Side-chain swaps in an antibody Fv against an anti-sigma factor antagonist

A loop phenylalanine, with several aspartates nearby, marked the site on the anti-sigma factor antagonist from Streptosporangiaceae where an antibody Fv was modelled. Beside it lay a largely hydrophobic face built from helices. All structures and binding changes described here were computed, not measured.

Target sequence: MLEKTPLRTEVQSTAEGTVRLVLTGDLDYDTAAELFTLAQELFSADLRLLELDLSGLDFVDSSGVAALINVYNTARARNSAMRIIALTPYLRHLFKVTALDQVFELPPA

Starting Fv: VH: QVQLVQSGAEVKKPGSSVKVSCKASGYSISVLKTHWVRQAPGQGLEWMGEIFPARGRTDYNQRFKGRVTITADESTSTAYMELSSLRSEDTAVYYCARWGVDGLVVVLIWGQGTLVTVSS VL: DIVMTQTPLSLSVTPGQPASISCRSSQSLLNIYGKSSLHWYLQKPGQSPQLLIYEASNRFSGVPDRFSGSGSGTDFTLKISRVEAEDVGVYYCMQSLEGRLTFGQGTKLEIK

A model of the two together, with the target as the first chain:
Amino acid sequence: MLEKTPLRTEVQSTAEGTVRLVLTGDLDYDTAAELFTLAQELFSADLRLLELDLSGLDFVDSSGVAALINVYNTARARNSAMRIIALTPYLRHLFKVTALDQVFELPPA
Amino acid sequence: QVQLVQSGAEVKKPGSSVKVSCKASGYSISVLKTHWVRQAPGQGLEWMGEIFPARGRTDYNQRFKGRVTITADESTSTAYMELSSLRSEDTAVYYCARWGVDGLVVVLIWGQGTLVTVSS
Amino acid sequence: DIVMTQTPLSLSVTPGQPASISCRSSQSLLNIYGKSSLHWYLQKPGQSPQLLIYEASNRFSGVPDRFSGSGSGTDFTLKISRVEAEDVGVYYCMQSLEGRLTFGQGTKLEIK
Repeated sequence: MLEKTPLRTEVQSTAEGTVRLVLTGDLDYDTAAELFTLAQELFSADLRLLELDLSGLDFVDSSGVAALINVYNTARARNSAMRIIALTPYLRHLFKVTALDQVFELPPA
Repeated sequence: QVQLVQSGAEVKKPGSSVKVSCKASGYSISVLKTHWVRQAPGQGLEWMGEIFPARGRTDYNQRFKGRVTITADESTSTAYMELSSLRSEDTAVYYCARWGVDGLVVVLIWGQGTLVTVSS
Repeated sequence: DIVMTQTPLSLSVTPGQPASISCRSSQSLLNIYGKSSLHWYLQKPGQSPQLLIYEASNRFSGVPDRFSGSGSGTDFTLKISRVEAEDVGVYYCMQSLEGRLTFGQGTKLEIK
């Protein structure tokens, strides 16, 4: 069994009403709560745009996908936005086969 | 849409093994977990185990520990479940199931099932 | 493991009448998103399970509005307001909170 890779989150304030989250490691069953809890706190602080840098994610499973969907929905419920600004070819393929590329508006390849 | 297509029905003798395949269309099998669930005639659904090919991780129901082996072949987008030391009570329909997404809903997608009959 | 208990295990219903199926879990199914990881499936004769209700109360796409789910935490109910012939089969609750999947024993619904 492979050793787990924890999720690391780095919060970067970029501009008025905008925060960038840089994620590294695994977004899975064990770590999805960390992302969602952090995002919920950020949106509670009247955030207008959450940018996600997913280029450091080694792995995403169905629990991680559910977390991304729930962050997206939280943003919409608050009339805010979630935007993916970077991702790996692995994640781009995952989003394509799940049709989430039609929801998340991914950056150009 | 993702589809899971399983291998055909099998008749086996007690003490032998069976290996059921589950082929995914539309994406690499390594990116999502595959579950195996069985259903004996007239009985409910029983989770057997799962494989997460991208992490090389498996997890098994302790009821089957030592008899079930779940593997995957990324080159063919196929998962396998092998059950050894077959007994008559292993007669069941064996399903593969995989997490997928439909709209904004994470859902479990099921194969068509594979009947394995264990008889002398 | 989370144990799922369904009642009744069998139901015989006159067409057009309501039906109600109960599911209880050995521990709370409430997830971090404030939703219960409890799902209802129908397995028609000779078919794979098909999703009816996800996260306790949401009808899946294409499911008739005569199906409804309710409950939270440990106690859940599936209701069919007017049973039709096509509703025959076995109904299962399934939990997907953390890790392994577990299922209720199933409720066989038959038409009188």

Numbering is sequential along each chain. Antibody residues are marked heavy or light, and unmarked residues belong to the target.

In the starting model, heavy F52, heavy A54 and heavy R55 of CDR-H2 gathered around that phenylalanine, F59. CDR-H1 lay against Y90, L94 and V97, while CDR-H3 covered S62, A66, I69, T98, L100 and V103. CDR-L1 met A33, F36, A67 and N70.

For the light S36N mutant, the predicted strength of binding stayed about the same. Neither serine nor asparagine at this CDR-L1 position made a lasting contact with the target, which probably explained the tolerance. Heavy F52 lost its contact with F59 at no evident cost. The starting Fv remained the best design so far.

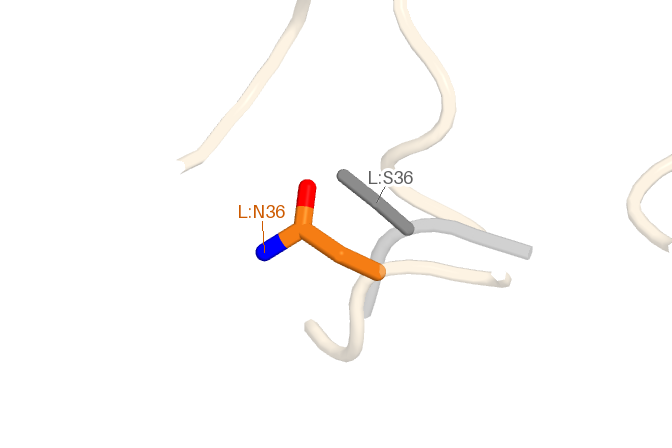
Light S36N is shown with the old side chain gray and the new one orange; target residues, blue in the close-ups, are too distant to appear here. Each close-up shows one of several predicted models, with close polar atoms joined by dashes; the description keeps to bonds found in a majority of the models.

When heavy L104W was introduced, predicted binding was weakened. The CDR-H3 leucine had rested against I69 and V103, whereas the mutant could not be placed reliably on the target. Tryptophan is also hydrophobic, so its size and rigid shape were the likelier difficulty.

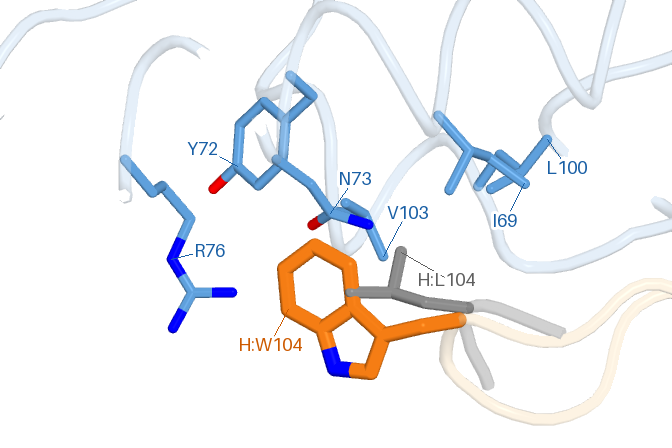
Heavy L104W is shown among I69, Y72, L100 and V103.

With heavy V101W applied, the hold on the target was expected to weaken. This CDR-H3 valine had sat against T98 and L100, and no dependable arrangement emerged with tryptophan. A spot suited to a compact side chain may have had no room for an indole ring.

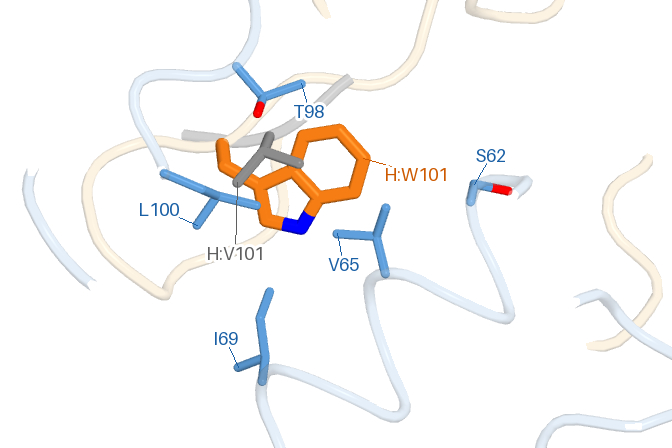
Heavy V101W is shown with V65, I69, T98 and L100.

For heavy F52I/L104Y with light Y33L, the computed strength of binding shrank. Heavy F52 had touched F59 and D61, and heavy L104 had touched I69 and V103. Light Y33 had lain against F36, A67 and N70 and hydrogen-bonded to the A67 backbone, which a leucine side chain cannot do. The new contacts were uncertain, and the loss could not be assigned to one swap.

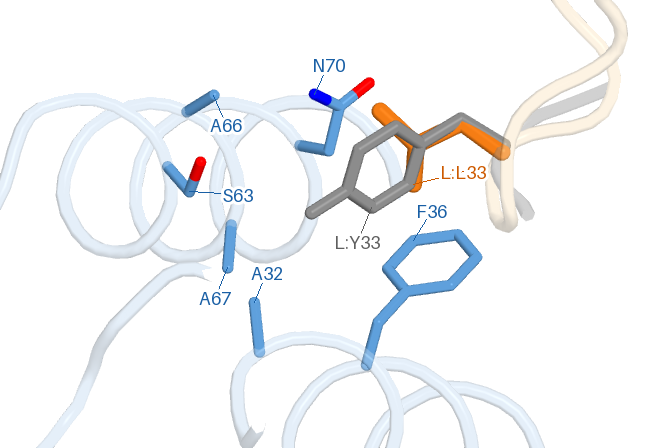
Light Y33L is laid onto the earlier design's pose beside F36, A67 and N70.

Introducing heavy W99T with light L97M/G99L weakened modelled binding. Heavy W99 in CDR-H3 had leaned on S62. In CDR-L3, light G99 had only grazed Y29, and light L97 had no regular partner. The mutant's position was unresolved, leaving both the lost ring and the bulk added in place of glycine as possible causes.

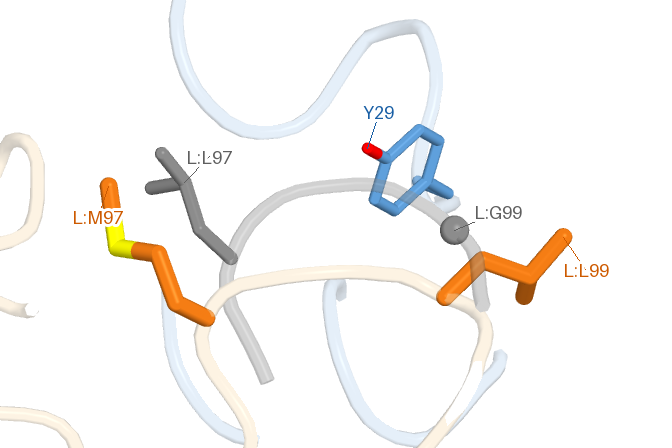
Light L97M/G99L is shown near Y29.

When heavy W99Q was applied alone, binding was predicted to weaken. The tryptophan's contact with S62 gave way to an ill-defined complex. Together with the threonine mutant, this suggested that smaller polar side chains could not replace the broad surface of the ring.

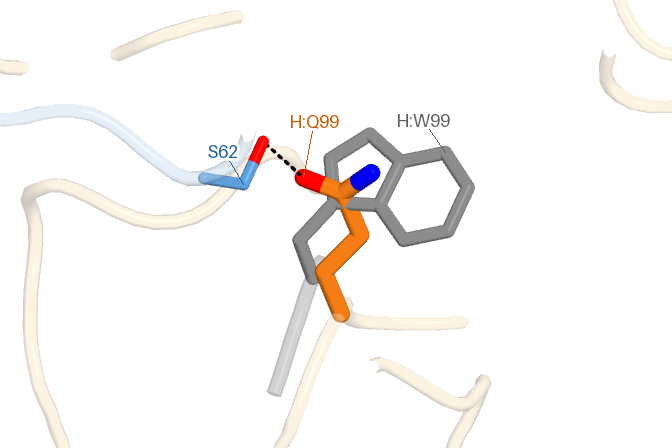
Heavy W99Q is shown beside S62.

For the heavy R55W mutant, the predicted strength of binding fell. The arginine had formed a salt bridge with D26 while lying against F59, and the tryptophan could not be positioned with confidence. An aromatic ring might suit F59, but it offers no positive charge to the aspartate.

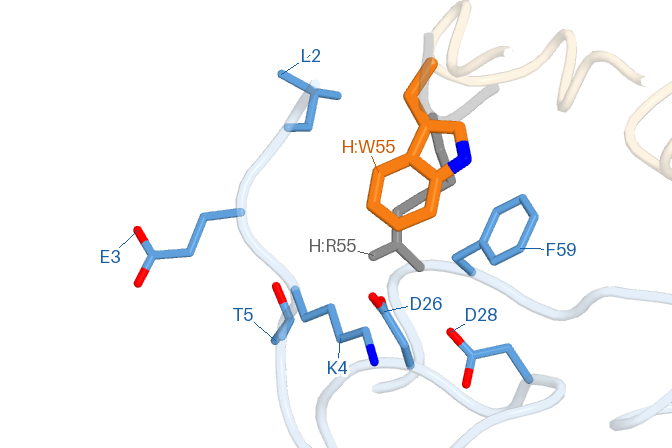
Heavy R55W is laid onto the earlier design's pose near D26, D28 and F59.

When heavy R55M/L104Y and light I32L were introduced, computed binding was weakened. These swaps removed the charge facing D26, set a ring where leucine had met I69 and V103, and reshaped the side chain against A33 and F36. No trustworthy structure resulted, and any of the three could have contributed.

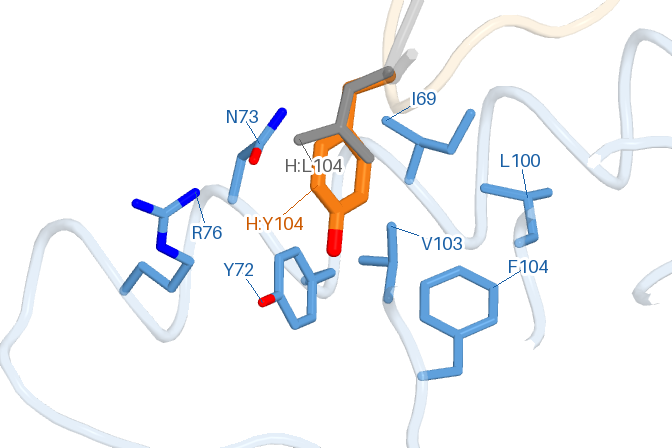
Heavy L104Y is laid onto the earlier design's pose among I69, Y72, L100 and V103.

With heavy V31I applied, the hold on the target was expected to strengthen greatly. The CDR-H1 valine had touched Y90 and L94; isoleucine kept both and also reached H93 and V97. Its extra carbon probably filled out the fit along this helix. Heavy W99 also gained contacts with D61, V65 and T98. This mutant became the best design so far.

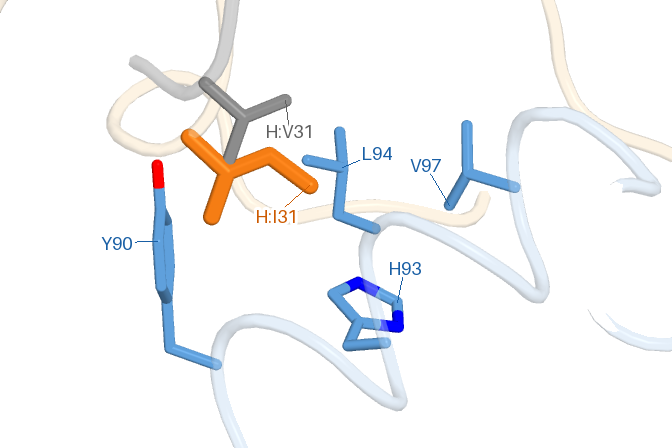
Heavy V31I is shown against Y90, H93, L94 and V97.

For heavy Y27M/R55Y/R57V, made on that background, the predicted strength of binding dropped sharply. Heavy Y27 had rested on V97, heavy R55 had engaged D26 and F59, and heavy R57 had just brushed L2. The mutant had no reliable placement. Loss of the salt bridge was a plausible cause, though it was not isolated here.

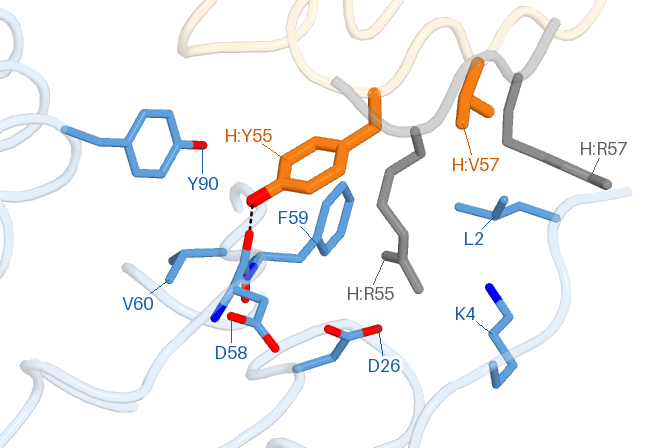
Heavy R55Y/R57V is shown with L2, D26, D58 and F59.

When heavy I31L/L32N/V101E was introduced into the best design so far, modelled binding was much weakened. Heavy I31 and heavy L32 had shared L94, and heavy V101 had met T98 and L100. The new contacts could not be established, but bringing an amide and a charge to these mostly nonpolar surfaces was probably costly. The share of each swap remained unknown.

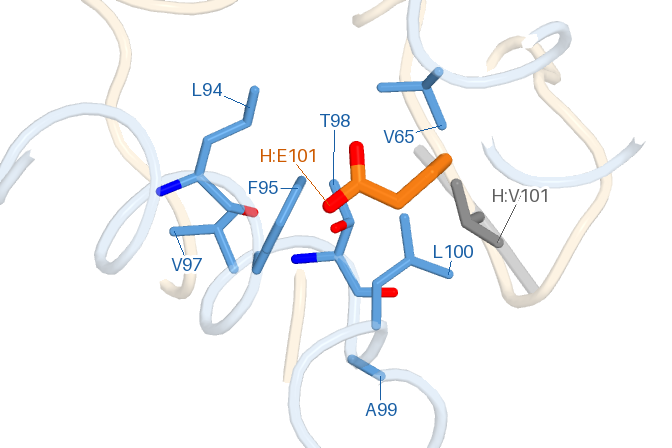
Heavy V101E is laid onto the earlier design's pose near V65, L94, T98 and L100.

With heavy F52L applied, binding was expected to weaken severely. The phenylalanine had lain against F59, and the leucine mutant found no well-defined position. Since the earlier isoleucine-containing mutant also fared poorly, this spot appeared to favor an aromatic ring over an aliphatic side chain.

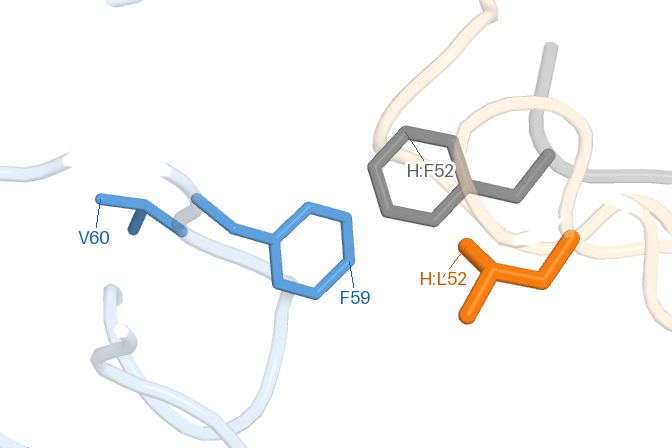
Heavy F52L is shown beside F59 and V60.

For the heavy R55V mutant, the computed strength of binding shrank greatly. Valine has neither the charge that had paired with D26 nor the length that had lain along F59, and the resulting complex was uncertain. Every replacement tried here was uncharged and accompanied a decline, pointing to a role for the salt bridge.

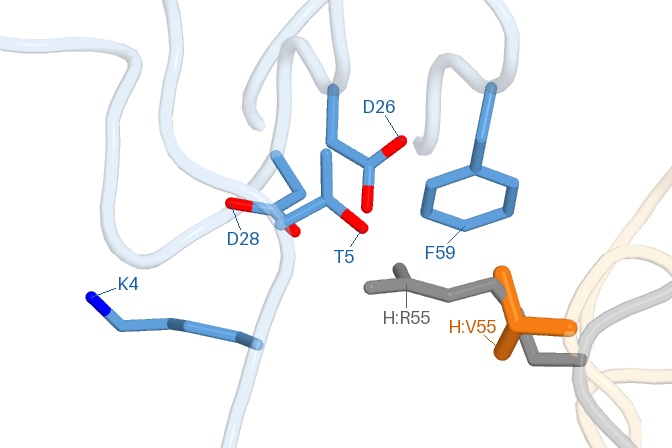
Heavy R55V is laid onto the earlier design's pose near D26, D28 and F59.

When heavy K33E was introduced, predicted binding was improved. The CDR-H1 lysine had made no consistent contact, whereas glutamate settled against S62 and hydrogen-bonded to its side chain and backbone. Those bonds apparently outweighed the like charge of nearby D61. Heavy L32 and heavy F52 picked up contacts with D61, as did heavy A54 with F59, while heavy W99 let go of D61, V65 and T98. The swap was carried forward with heavy V31I.

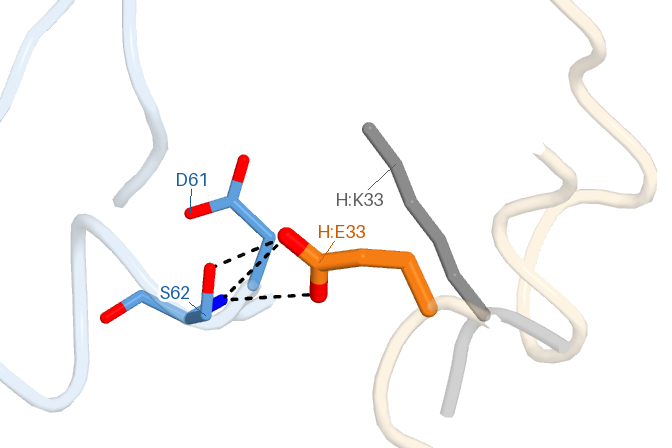
Heavy K33E is shown with D61 and S62.

When heavy I29F/I31M and light L97W were applied, binding was expected to persist essentially unchanged. Heavy I29 had rested on H93, which phenylalanine only skimmed. Heavy I31 had touched Y90 and L94 in this background, and methionine kept only Y90. Light W97 grazed Y29, as the leucine had. The thinner contacts did not explain the steady result, and the swaps were not kept.

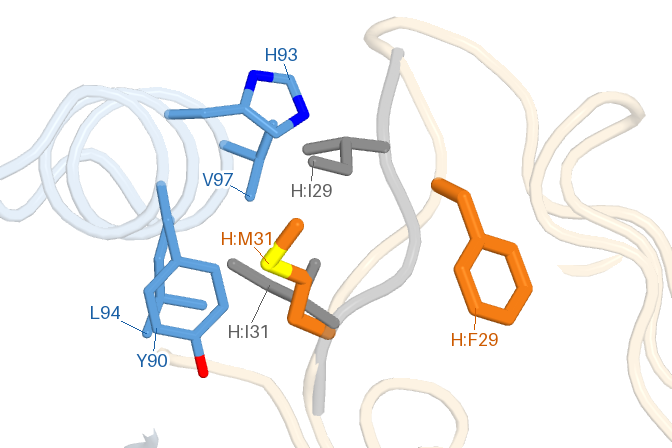
Heavy I29F/I31M is shown against Y90, H93, L94 and V97.

For heavy I29Q/A54P with light L97F, the predicted strength of binding grew. Heavy Q29 gave up the contact with H93, heavy P54 kept F59 but not Y90, and light F97 lost the faint contact with Y29. The gains lay elsewhere: heavy R57 formed a salt bridge with D61, heavy E33 touched D61, and heavy F52 reached V60. Proline may have steadied CDR-H2, but no mutant separated the three swaps, and all were retained.

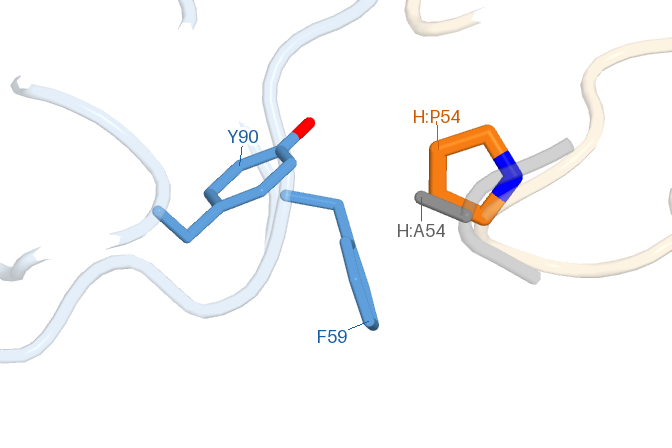
Heavy A54P is shown with F59 and Y90.

The best design overall carried heavy I29Q/V31I/K33E/A54P and light L97F. It was predicted to bind far better than the starting Fv, through a confidently modelled interface.

Final Fv: VH: QVQLVQSGAEVKKPGSSVKVSCKASGYSQSILETHWVRQAPGQGLEWMGEIFPPRGRTDYNQRFKGRVTITADESTSTAYMELSSLRSEDTAVYYCARWGVDGLVVVLIWGQGTLVTVSS VL: DIVMTQTPLSLSVTPGQPASISCRSSQSLLNIYGKSSLHWYLQKPGQSPQLLIYEASNRFSGVPDRFSGSGSGTDFTLKISRVEAEDVGVYYCMQSFEGRLTFGQGTKLEIK

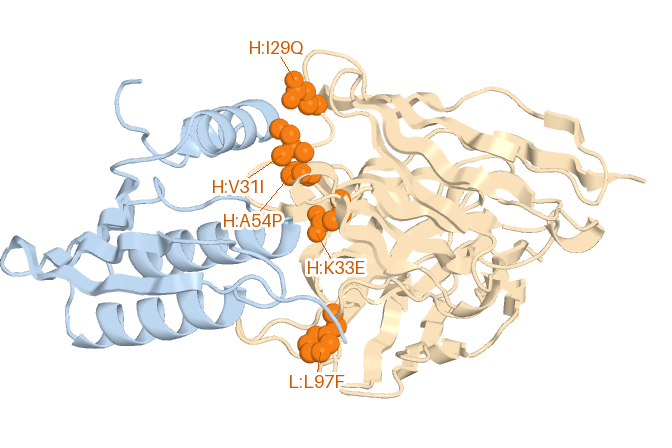
The final complex is shown with the target pale blue, the binder pale orange and the side chains that differ from the start as orange spheres.

Around the acidic F59 loop, the predictions favored an aromatic ring at heavy 52 and arginine at heavy 55, which in the final model paired with both D26 and D58. Heavy R57 added a salt bridge to D61, and glutamate at heavy 33 supplied hydrogen bonds to S62. Tryptophan was preferred at heavy 99, also against S62. Heavy P54, heavy Q29 and light F97 were supported only as a set.

On the helices, the predictions favored aliphatic side chains of moderate size: isoleucine over valine at heavy 31 against Y90, H93 and L94, valine at heavy 101 against T98 and L100, and leucine at heavy 104 against I69, Y72 and V103. Heavy L32 and light I32 added nonpolar contacts, and light Y33 and light K35 hydrogen-bonded to A67 and N70 respectively, although none of these was tested alone. The changes to avoid were bulky rings at heavy 101 or heavy 104, loss of the ring at heavy 52 or heavy 99, an uncharged residue at heavy 55 and, less certainly, polar or charged groups at heavy 32 and heavy 101.